# Side-chain replacements in an antibody Fv directed at a bacterial HTH arsR-type protein

The target is a bacterial HTH arsR-type domain-containing protein.

Target sequence: MKDHDMLAVLKALSNETRLNILCWLREPEKLEPDLPEVIKQEFPGSVCVGSIQEKSGLAQSVISSYLASLLKSGLLESRRYGQYTYYRLNEKGIDAFLEQFAAKLKAKK

Starting Fv, numbered sequentially along each chain: VH: QVQLVQSGAEVKKPGASVKVSCKAFGYTFTTDSIHWVRQAPGQGLEWVGWIDPLLDATRYAQKFQGRVTMTRDTSISTAYMELSRLRSDDTAVYYCARDGGFYPYYLDSWGQGTMVTVSS VL: DIQMTQSPSSVSASVGDRVTIACQASQYIGSRLNWYQQRPGKAPQLLIYKVTSLQSGVPSRFSGSGSGTDFTLTINSLQPEDFATYYCQQIKIYSSTFGGGTKLEIK

Modelled complex:
């Protein structure tokens, strides 16, 4: 992960609701306990955009913008199945960010 | 042009089952979900359930749990609703409707309705 | 479960009048509110989606407003073809409920 990619992640996380979305997705079964079987098999650990919006209580356009920001920063991944879009944590992106961020704060010049 | 064409009217006795079909035209059947909505004579609209043809996933209103089954055949672009153990208060017009949006959703095309009469 | 309450259950009005129909959700639904028109003997038709967006082909005399739990359908300058029953609908992911309907009658 390049330094400007890390700054993009920090920018995406600088909003309480965007951070909360990540936290909610750590327990996706609480948002969507009856995930369709196709999605369980092909995109496990995901939830539909509607479940995220319903949890947040915010307008659709706001949630769409927040999810786009989290996708662009590499913290989420998504797949579209017809009229439904599913989101889950991008564990590789999160791990890469956490490793680089920790190294920056603890590293010697 | 999007069109939903339903099967014809049915007369059933109490205890029987009915299966209503809904054939889709003018769009790719698996891109949008189908809702089933009924209307008893002189009454309002009542949501029965939902099926997504791509996911083969369903949800039913609690009132109908255990009596309704929604299925589809993607090869002929057709959705089905089967209601079992019929009783007289199931007499209604049953509509299928396409959920044609991205979230938030809305029912932008409706079938013509299928009258199901349950009488002895 | 979300209950949708429409008021009034019926209204009498004349051609040219302005009519408002109210819909109230039992809990916050944001903008997940649609309106349908049903003429006698016909299937319902989508009129307004996402509170304010007119479906293609719907005349501009129809408008929707509201947010959260309280919503209004307004018909300006009623026409003969507007005498019908109107339903609000909340729609969640994978589920929905309808209001009880408002019958608009000519008088």
């Amino acid at each position: 992960m390049k330094d400007h990619d890390m700054l993009a992640v920090l920018k995406a996380l600088s909003n309480e609701t965007r951070l909360n979305i990540l936290c909610w997705l750590r327990e996706p079964e609480k948002l969507e306990p009856d995930l369709p079987e196709v999605i369980k098999q092909e995109f496990p650990g995901s939830v539909c955009v509607g479940s995220i919006q319903e949890k947040s209580g915010l307008a659709q356009s706001v949630i769409s913008s927040y999810l786009a920001s989290l996708l662009k920063s590499g913290l989420l991944e998504s797949r579209r199945y017809g009229q439904y879009t599913y989101y889950r944590l991008n564990e590789k992106g999160i791990d890469a960010f956490l490793e680089q961020f920790a190294a920056k704060l603890k590293a010697k010049k | 042009q999007v069109q939903l064409v339903q099967s014809g009217a049915e007369v059933k006795k109490p205890g029987a089952s009915v299966k209503v079909s809904c054939k889709a035209f003018g769009y790719t059947f698996t891109t949008d979900s189908i809702h089933w909505v009924r209307q008893a004579p002189g009454q309002g609209l009542e949501w029965v359930g939902w099926i997504d043809p791509l996911l083969d996933a369903t949800r039913y209103a609690q009132k109908f749990q255990g009596r309704v089954t929604m299925t589809r055949d993607t090869s002929i672009s057709t959705a089905y609703m089967e209601l079992s153990r019929l009783r007289s208060d199931d007499t209604a017009v049953y509509y299928c409707a396409r959920d044609g949006g991205f979230y938030p959703y809305y029912l932008d095309s409706w079938g013509q309705g299928t009258m199901v009469t349950v009488s002895s | 479960d979300i209950q949708m309450t429409q008021s009034p259950s019926s209204v009498s009005a004349s051609v040219g009048d302005r009519v408002t129909i109210a819909c109230q959700a039992s809990q916050y639904i944001g903008s997940r509110l649609n309106w349908y028109q049903q003429r006698p003997g016909k299937a319902p038709q989508l009129l307004i989606y996402k509170v304010t967006s007119l479906q293609s082909g719907v005349p501009s005399r129809f408008s929707g407003s509201g947010s959260g739990t309280d919503f209004t359908l307004t018909i300006n300058s009623l026409q003969p073809e507007d005498f019908a029953t109107y339903y609000c609908q909340q729609i969640k992911i994978y589920s929905s409920t309808f209001g009880g309907g408002t019958k608009l009658e000519i008088k």

All structures and changes in binding described here are computed from modelled interfaces, and none is measured.

## Light Y94H

The first mutant replaces light Tyr94 in CDR-L3 with histidine. The tyrosine hydrogen-bonds to target Glu32 and Tyr86 and lies against target Tyr84. Predicted binding is weaker, so the starting design remains the running best. The mutant cannot be placed reliably on the target, but histidine may be too short to reach the tyrosine's hydrogen-bond partners.

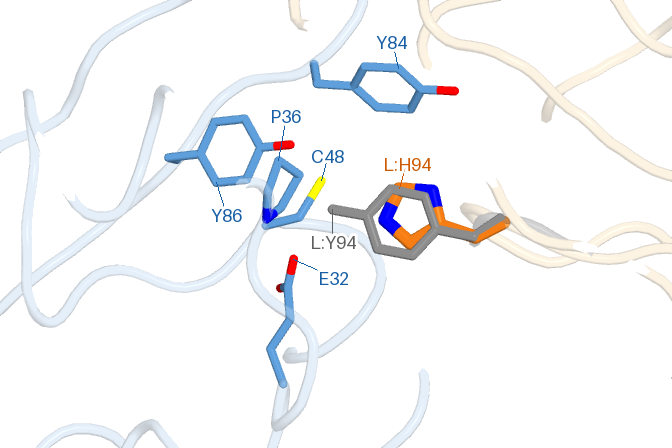
Light Y94H overlaid on the earlier pose, with the old side chain gray, the new one orange, and target residues including Glu32, Tyr84 and Tyr86 blue. Only one of the repeated predictions is pictured each time, with dashes for its possible hydrogen bonds; the text follows the consensus of the predictions, so the two can differ.

## Heavy D32L

Heavy Asp32 in CDR-H1, which only grazes target Gln83, becomes leucine. This mutant comes out behind in the prediction and is set aside. No dependable bound structure emerges to explain why, although the result suggests that removing the charge is not sufficient for a gain.

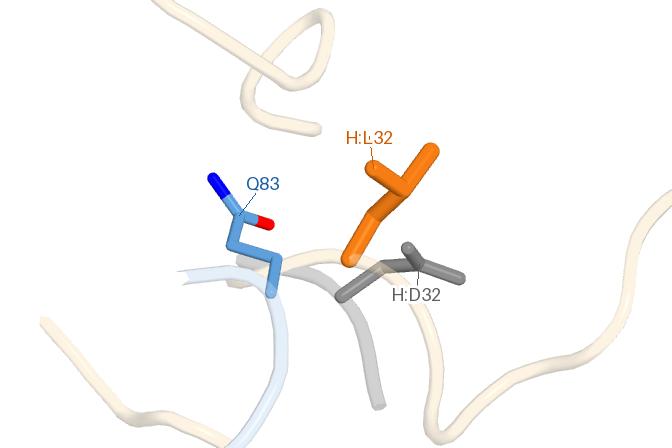
Heavy D32L beside target Gln83.

## Heavy Y105F

Heavy Tyr105 in CDR-H3 rests against target Gln83 and Tyr84, and phenylalanine keeps its ring while removing the hydroxyl. The predicted effect is negative. The mutant's binding geometry is uncertain, so a role for the hydroxyl, perhaps in positioning the loop, can only be inferred.

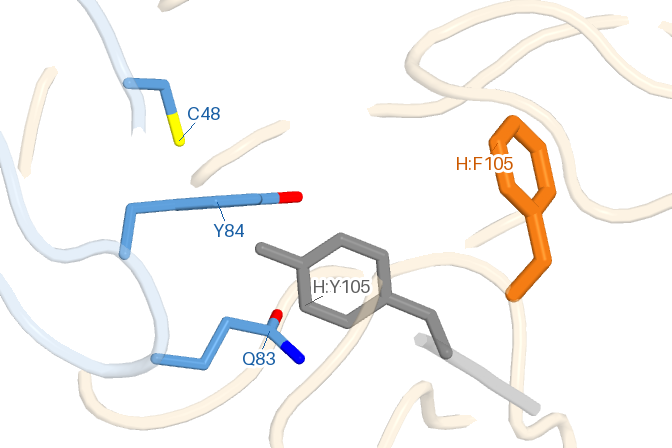
Heavy Y105F overlaid on the earlier pose, near target Cys48, Gln83 and Tyr84.

## Heavy Y105Q

Glutamine at the same position offers a polar group but gives up the ring that meets target Gln83 and Tyr84. Predicted binding is weaker than for the starting design. The new contacts cannot be assigned, but a flexible amide appears to be a poor substitute for a broad aromatic surface.

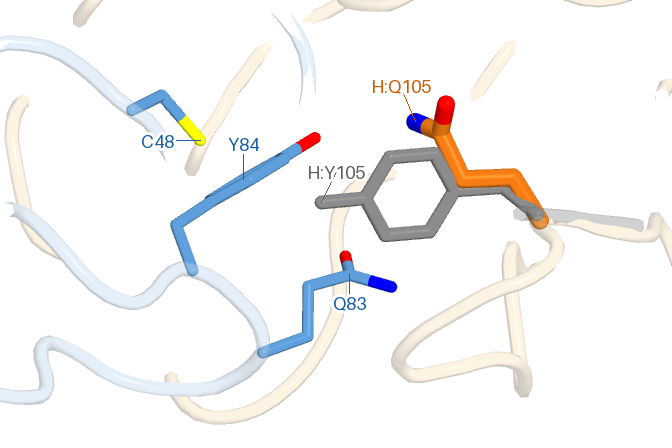
Heavy Y105Q superimposed on the earlier pose, with target Cys48, Gln83 and Tyr84.

## Heavy Y105E

Glutamate brings a negative charge to where heavy Tyr105 touches target Gln83 and Tyr84. The mutant comes out behind in the prediction, and tyrosine stays. Again there is no trustworthy complex to inspect. Taken together, the replacements suggest that this position benefits from having both ring and hydroxyl.

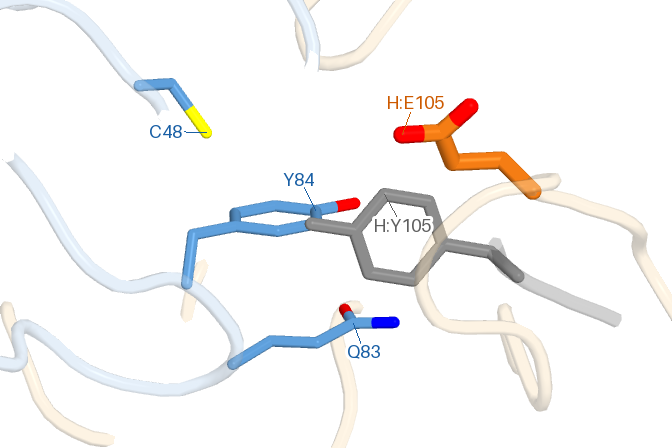
Heavy Y105E with target Cys48, Gln83 and Tyr84.

## Heavy D32Y

Tyrosine replaces heavy Asp32, the CDR-H1 residue in marginal contact with target Gln83. Predicted binding is stronger, and this mutant becomes the running best. The tyrosine also only brushes Gln83, while heavy Tyr105 loses contact with that target residue and light Ile93 with target Gly50. These contacts do not explain the gain. Since leucine was unfavorable here, the aromatic side chain may support the loop in a way that hydrophobicity alone cannot.

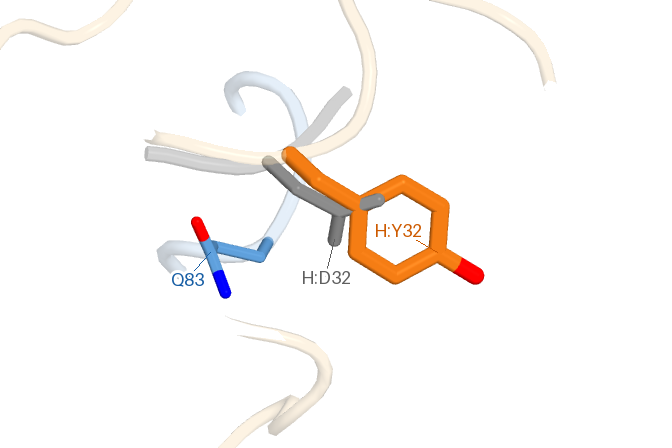
Heavy D32Y beside target Gln83.

## Light I93D

With heavy D32Y carried forward, light Ile93 in CDR-L3 is changed to aspartate. The isoleucine sits against target Cys48 and Tyr84. The predicted effect is strongly negative, and the replacement is dropped. No reliable binding mode is found, but pressing a carboxylate against this largely nonpolar patch would probably carry a high desolvation cost.

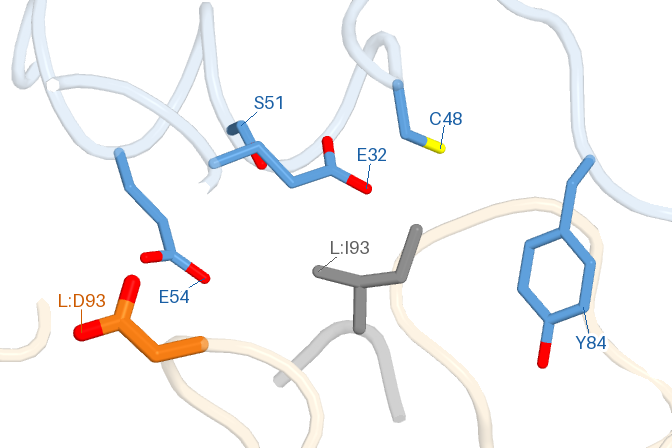
Light I93D overlaid on the earlier pose, near target Glu32, Cys48 and Tyr84.

## Heavy F102H

Histidine takes the place of heavy Phe102, whose ring in CDR-H3 contacts target Arg80 and Gln83. Predicted binding is essentially unchanged, and the running best keeps phenylalanine. Histidine only skims those residues, and heavy Tyr103 loses its hydrogen bond to target Gln53. Meanwhile light Ile93 gains contact with target Gly50 and Ser51, so losses and gains across the interface may cancel.

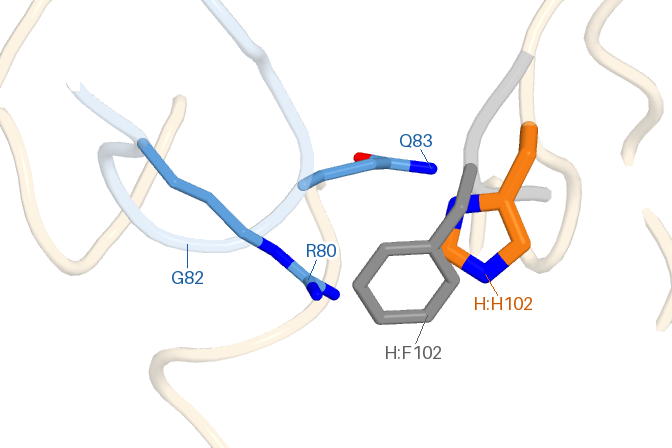
Heavy F102H with target Arg80, Gly82 and Gln83.

## Heavy L55V

Heavy Leu55 in CDR-H2 nestles among target Pro36, Val38, Ile39 and Tyr81. Its replacement, valine, is also nonpolar but is shorter and branches nearer the backbone. The mutant comes out far behind in the prediction. Its placement is unresolved, though this hydrophobic patch plausibly requires the reach and shape of leucine.

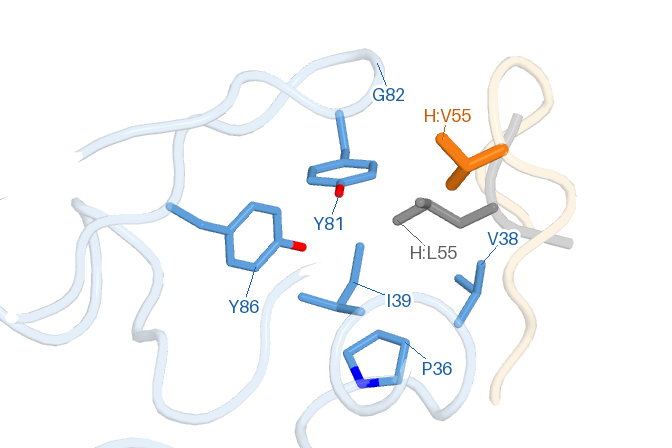
Heavy L55V among target Pro36, Val38, Ile39 and Tyr81.

## Heavy S33D

Aspartate replaces heavy Ser33 in CDR-H1, which hydrogen-bonds to target Gln83 and Tyr84 and also engages Gln83 through its backbone. Predicted binding is much weaker, so serine is retained. The mutant yields no credible bound arrangement. A larger, charged group that cannot donate a hydrogen bond as the hydroxyl does probably fits this site poorly.

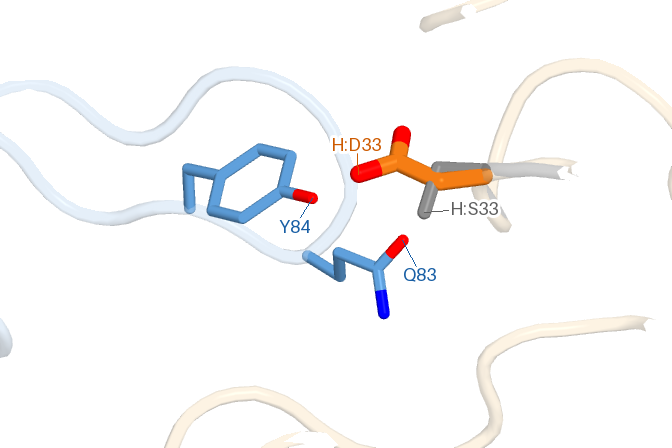
Heavy S33D overlaid on the earlier pose, beside target Gln83 and Tyr84.

## Heavy D52M

Heavy Asp52 in CDR-H2, which makes only glancing contact with target Gln83 and Tyr84, becomes methionine. The mutant comes out ahead in the prediction, making heavy D32Y+D52M the running best. Methionine lies against target Tyr81 and Tyr84, and its flexible, nonpolar chain probably suits these rings better than a carboxylate does. Nearby, heavy Thr31 gains contact with target Gly82 and heavy Ser33 settles against target Tyr84, although heavy Leu55 parts from target Pro36.

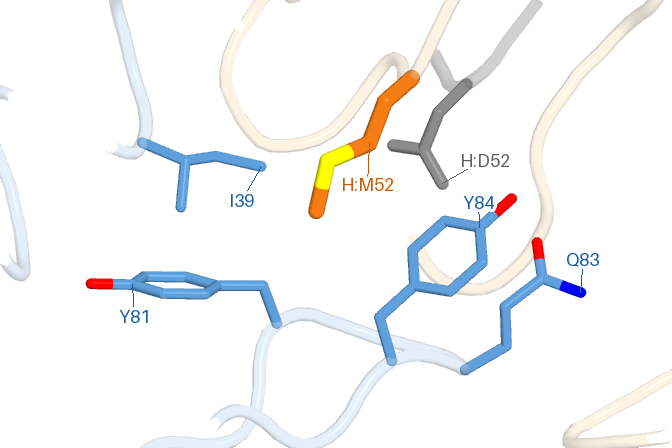
Heavy D52M with target Ile39, Tyr81, Gln83 and Tyr84.

## Light Y94F

In the running best, light Tyr94 hydrogen-bonds to target Glu32 and Tyr86 and lies along target Glu32, Asp34, Leu35 and Pro36. Phenylalanine removes only its hydroxyl. The predicted effect is strongly negative. The ring retains contact with Glu32 alone, both hydrogen bonds vanish, and light Arg32 loses its salt bridge to target Glu54. The hydroxyl seems to anchor the ring along this target loop.

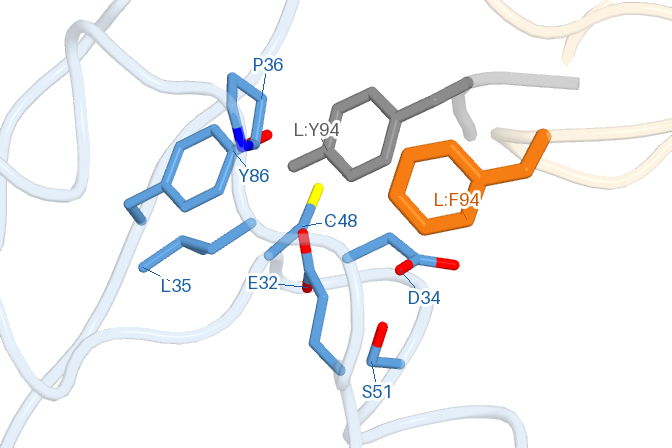
Light Y94F with target Glu32, Asp34, Leu35, Pro36 and Tyr86.

## Heavy D99P

Proline replaces heavy Asp99 in CDR-H3, whose backbone hydrogen-bonds to target Gln83. Predicted binding is much weaker. That bond is lost, leaving proline only faintly in contact, and the antibody shifts on the target. Heavy Phe102 leaves target Gln83, and heavy Tyr103 no longer rests on target Gly50 and Gln53. Proline's constrained backbone probably distorts the loop.

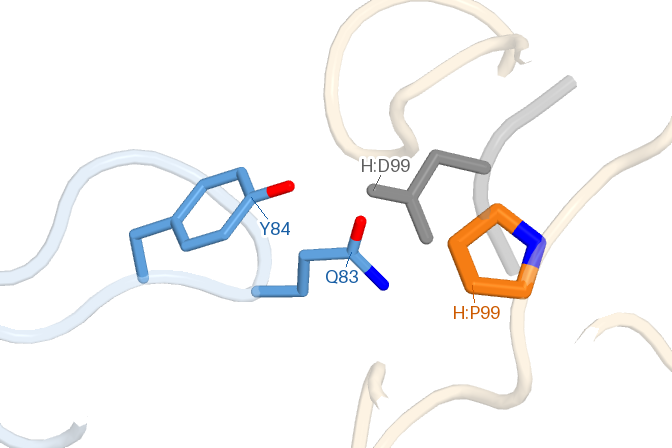
Heavy D99P beside target Gln83 and Tyr84.

## Heavy D99L

The same heavy Asp99, with its backbone bond to target Gln83, is changed to leucine. This mutant comes out far ahead in the prediction, and heavy D32Y+D52M+D99L becomes the running best. Leucine preserves the backbone bond and adds contact with target Tyr84. Heavy Ser33 and Gly101 each give up a hydrogen bond to target Gln83, and heavy Phe102 loses contact with it. Covering Tyr84 with a nonpolar group, without proline's constraint, appears to outweigh these losses.

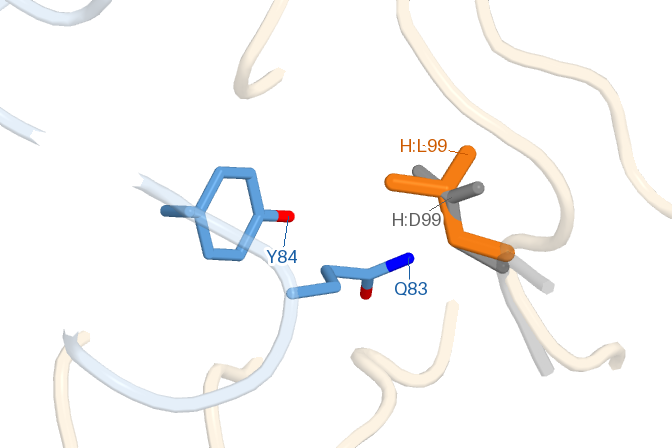
Heavy D99L beside target Gln83 and Tyr84.

## Light Y94V

Valine is substituted for light Tyr94, which still bonds to target Glu32 and Tyr86 and lines the target loop from Asp34 to Pro36. Predicted binding is much weaker. Valine makes no persistent contact with the target, and heavy Trp50 loses its hold on target Pro36 and Tyr84, although some contacts form elsewhere. Alongside histidine and phenylalanine, this result suggests that the site needs both the length and the hydroxyl of tyrosine.

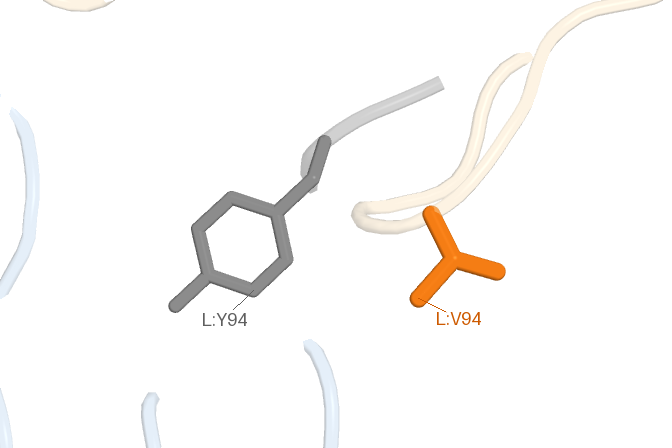
Light Y94V with the earlier binder overlaid on the new pose and no target residue near enough to draw.

## Light I93D with heavy D32Y+D52M+D99L

Aspartate replaces light Ile93 in a background where the isoleucine touches target Cys48, Gly50, Ser51 and Tyr84. The predicted effect is strongly negative. Aspartate still meets Cys48 and Tyr84 and forms a backbone hydrogen bond to the latter, but its charge lies close to target Glu32. Heavy Tyr103 also loses its bond to target Glu54. Charge repulsion and lost nonpolar contact could explain the penalty in both backgrounds.

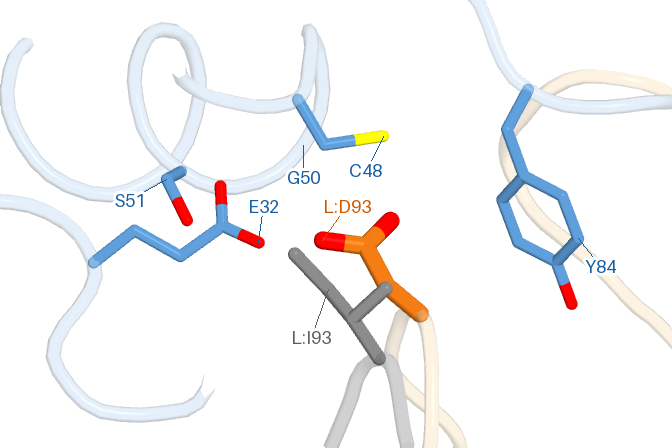
Light I93D with target Glu32, Cys48, Gly50, Ser51 and Tyr84.

## Heavy G100P

Heavy Gly100 in CDR-H3, which scarcely reaches target Gln83, becomes proline. The mutant comes out far behind in the prediction. Proline only grazes target Tyr84, heavy Tyr105 loses contact with that ring, and heavy Tyr103 loses its bond to target Glu54. Glycine probably permits a loop conformation that proline cannot adopt.

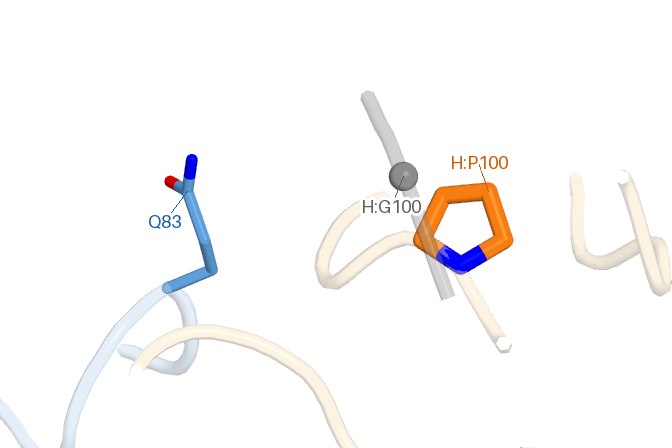
Heavy G100P beside target Gln83.

## Heavy L55D

Aspartate replaces heavy Leu55, which now rests on target Val38 and Tyr81. Predicted binding is much weaker, and leucine stays. Aspartate touches the same residues, so the contacts alone do not explain the loss. The likely cost is burying a charge on a hydrophobic patch, which with the valine result suggests that both chemistry and shape matter here.

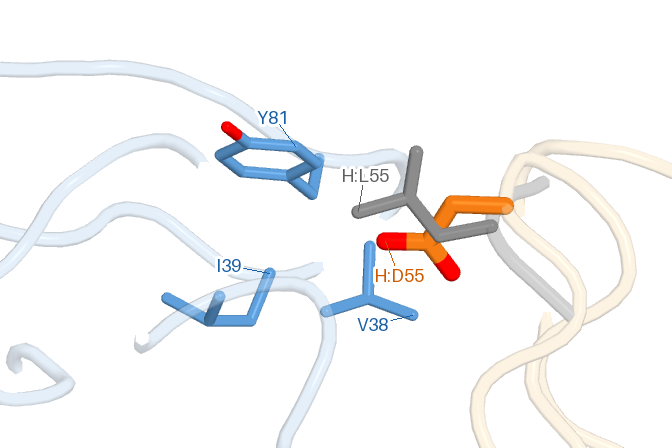
Heavy L55D with target Val38, Ile39 and Tyr81.

## Heavy D32Y+D52M+D99L

The best design overall carries heavy D32Y+D52M+D99L with an unchanged light chain. Its predicted binding is much stronger than that of the starting design, and its interface is modelled with confidence.

Final sequence: VH: QVQLVQSGAEVKKPGASVKVSCKAFGYTFTTYSIHWVRQAPGQGLEWVGWIMPLLDATRYAQKFQGRVTMTRDTSISTAYMELSRLRSDDTAVYYCARLGGFYPYYLDSWGQGTMVTVSS VL: DIQMTQSPSSVSASVGDRVTIACQASQYIGSRLNWYQQRPGKAPQLLIYKVTSLQSGVPSRFSGSGSGTDFTLTINSLQPEDFATYYCQQIKIYSSTFGGGTKLEIK

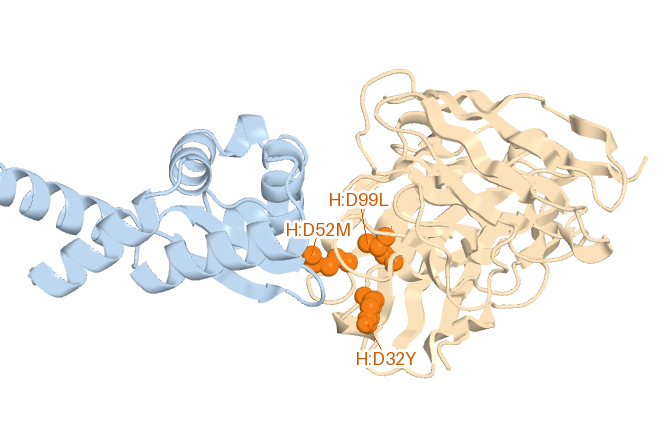
The final complex, with the target pale blue, the binder pale orange, and the side chains of heavy D32Y+D52M+D99L as orange spheres.

The predictions favor a binder that covers target Tyr81 and Tyr84 with nonpolar side chains, as heavy Met52 and Leu99 do beside heavy Trp50. They also favor leucine at heavy 55, against target Val38 and Tyr81, and isoleucine at light 93, against target Cys48 and Tyr84. The preferred polar contacts are specific: a small hydroxyl at heavy 33, backbone hydrogen bonds to target Gln83, and a tyrosine at light 94 that reaches target Glu32 and Tyr86. Tyrosine is also preferred at heavy 32 and 105, for less evident reasons, while heavy 102 accepts phenylalanine or histidine.

By the same predictions, a design should avoid acidic side chains at heavy 33, 52, 55, 99 and 105 and at light 93. It should also avoid shortening heavy Leu55, removing the hydroxyl of light Tyr94 or heavy Tyr105, and placing proline at heavy 99 or 100.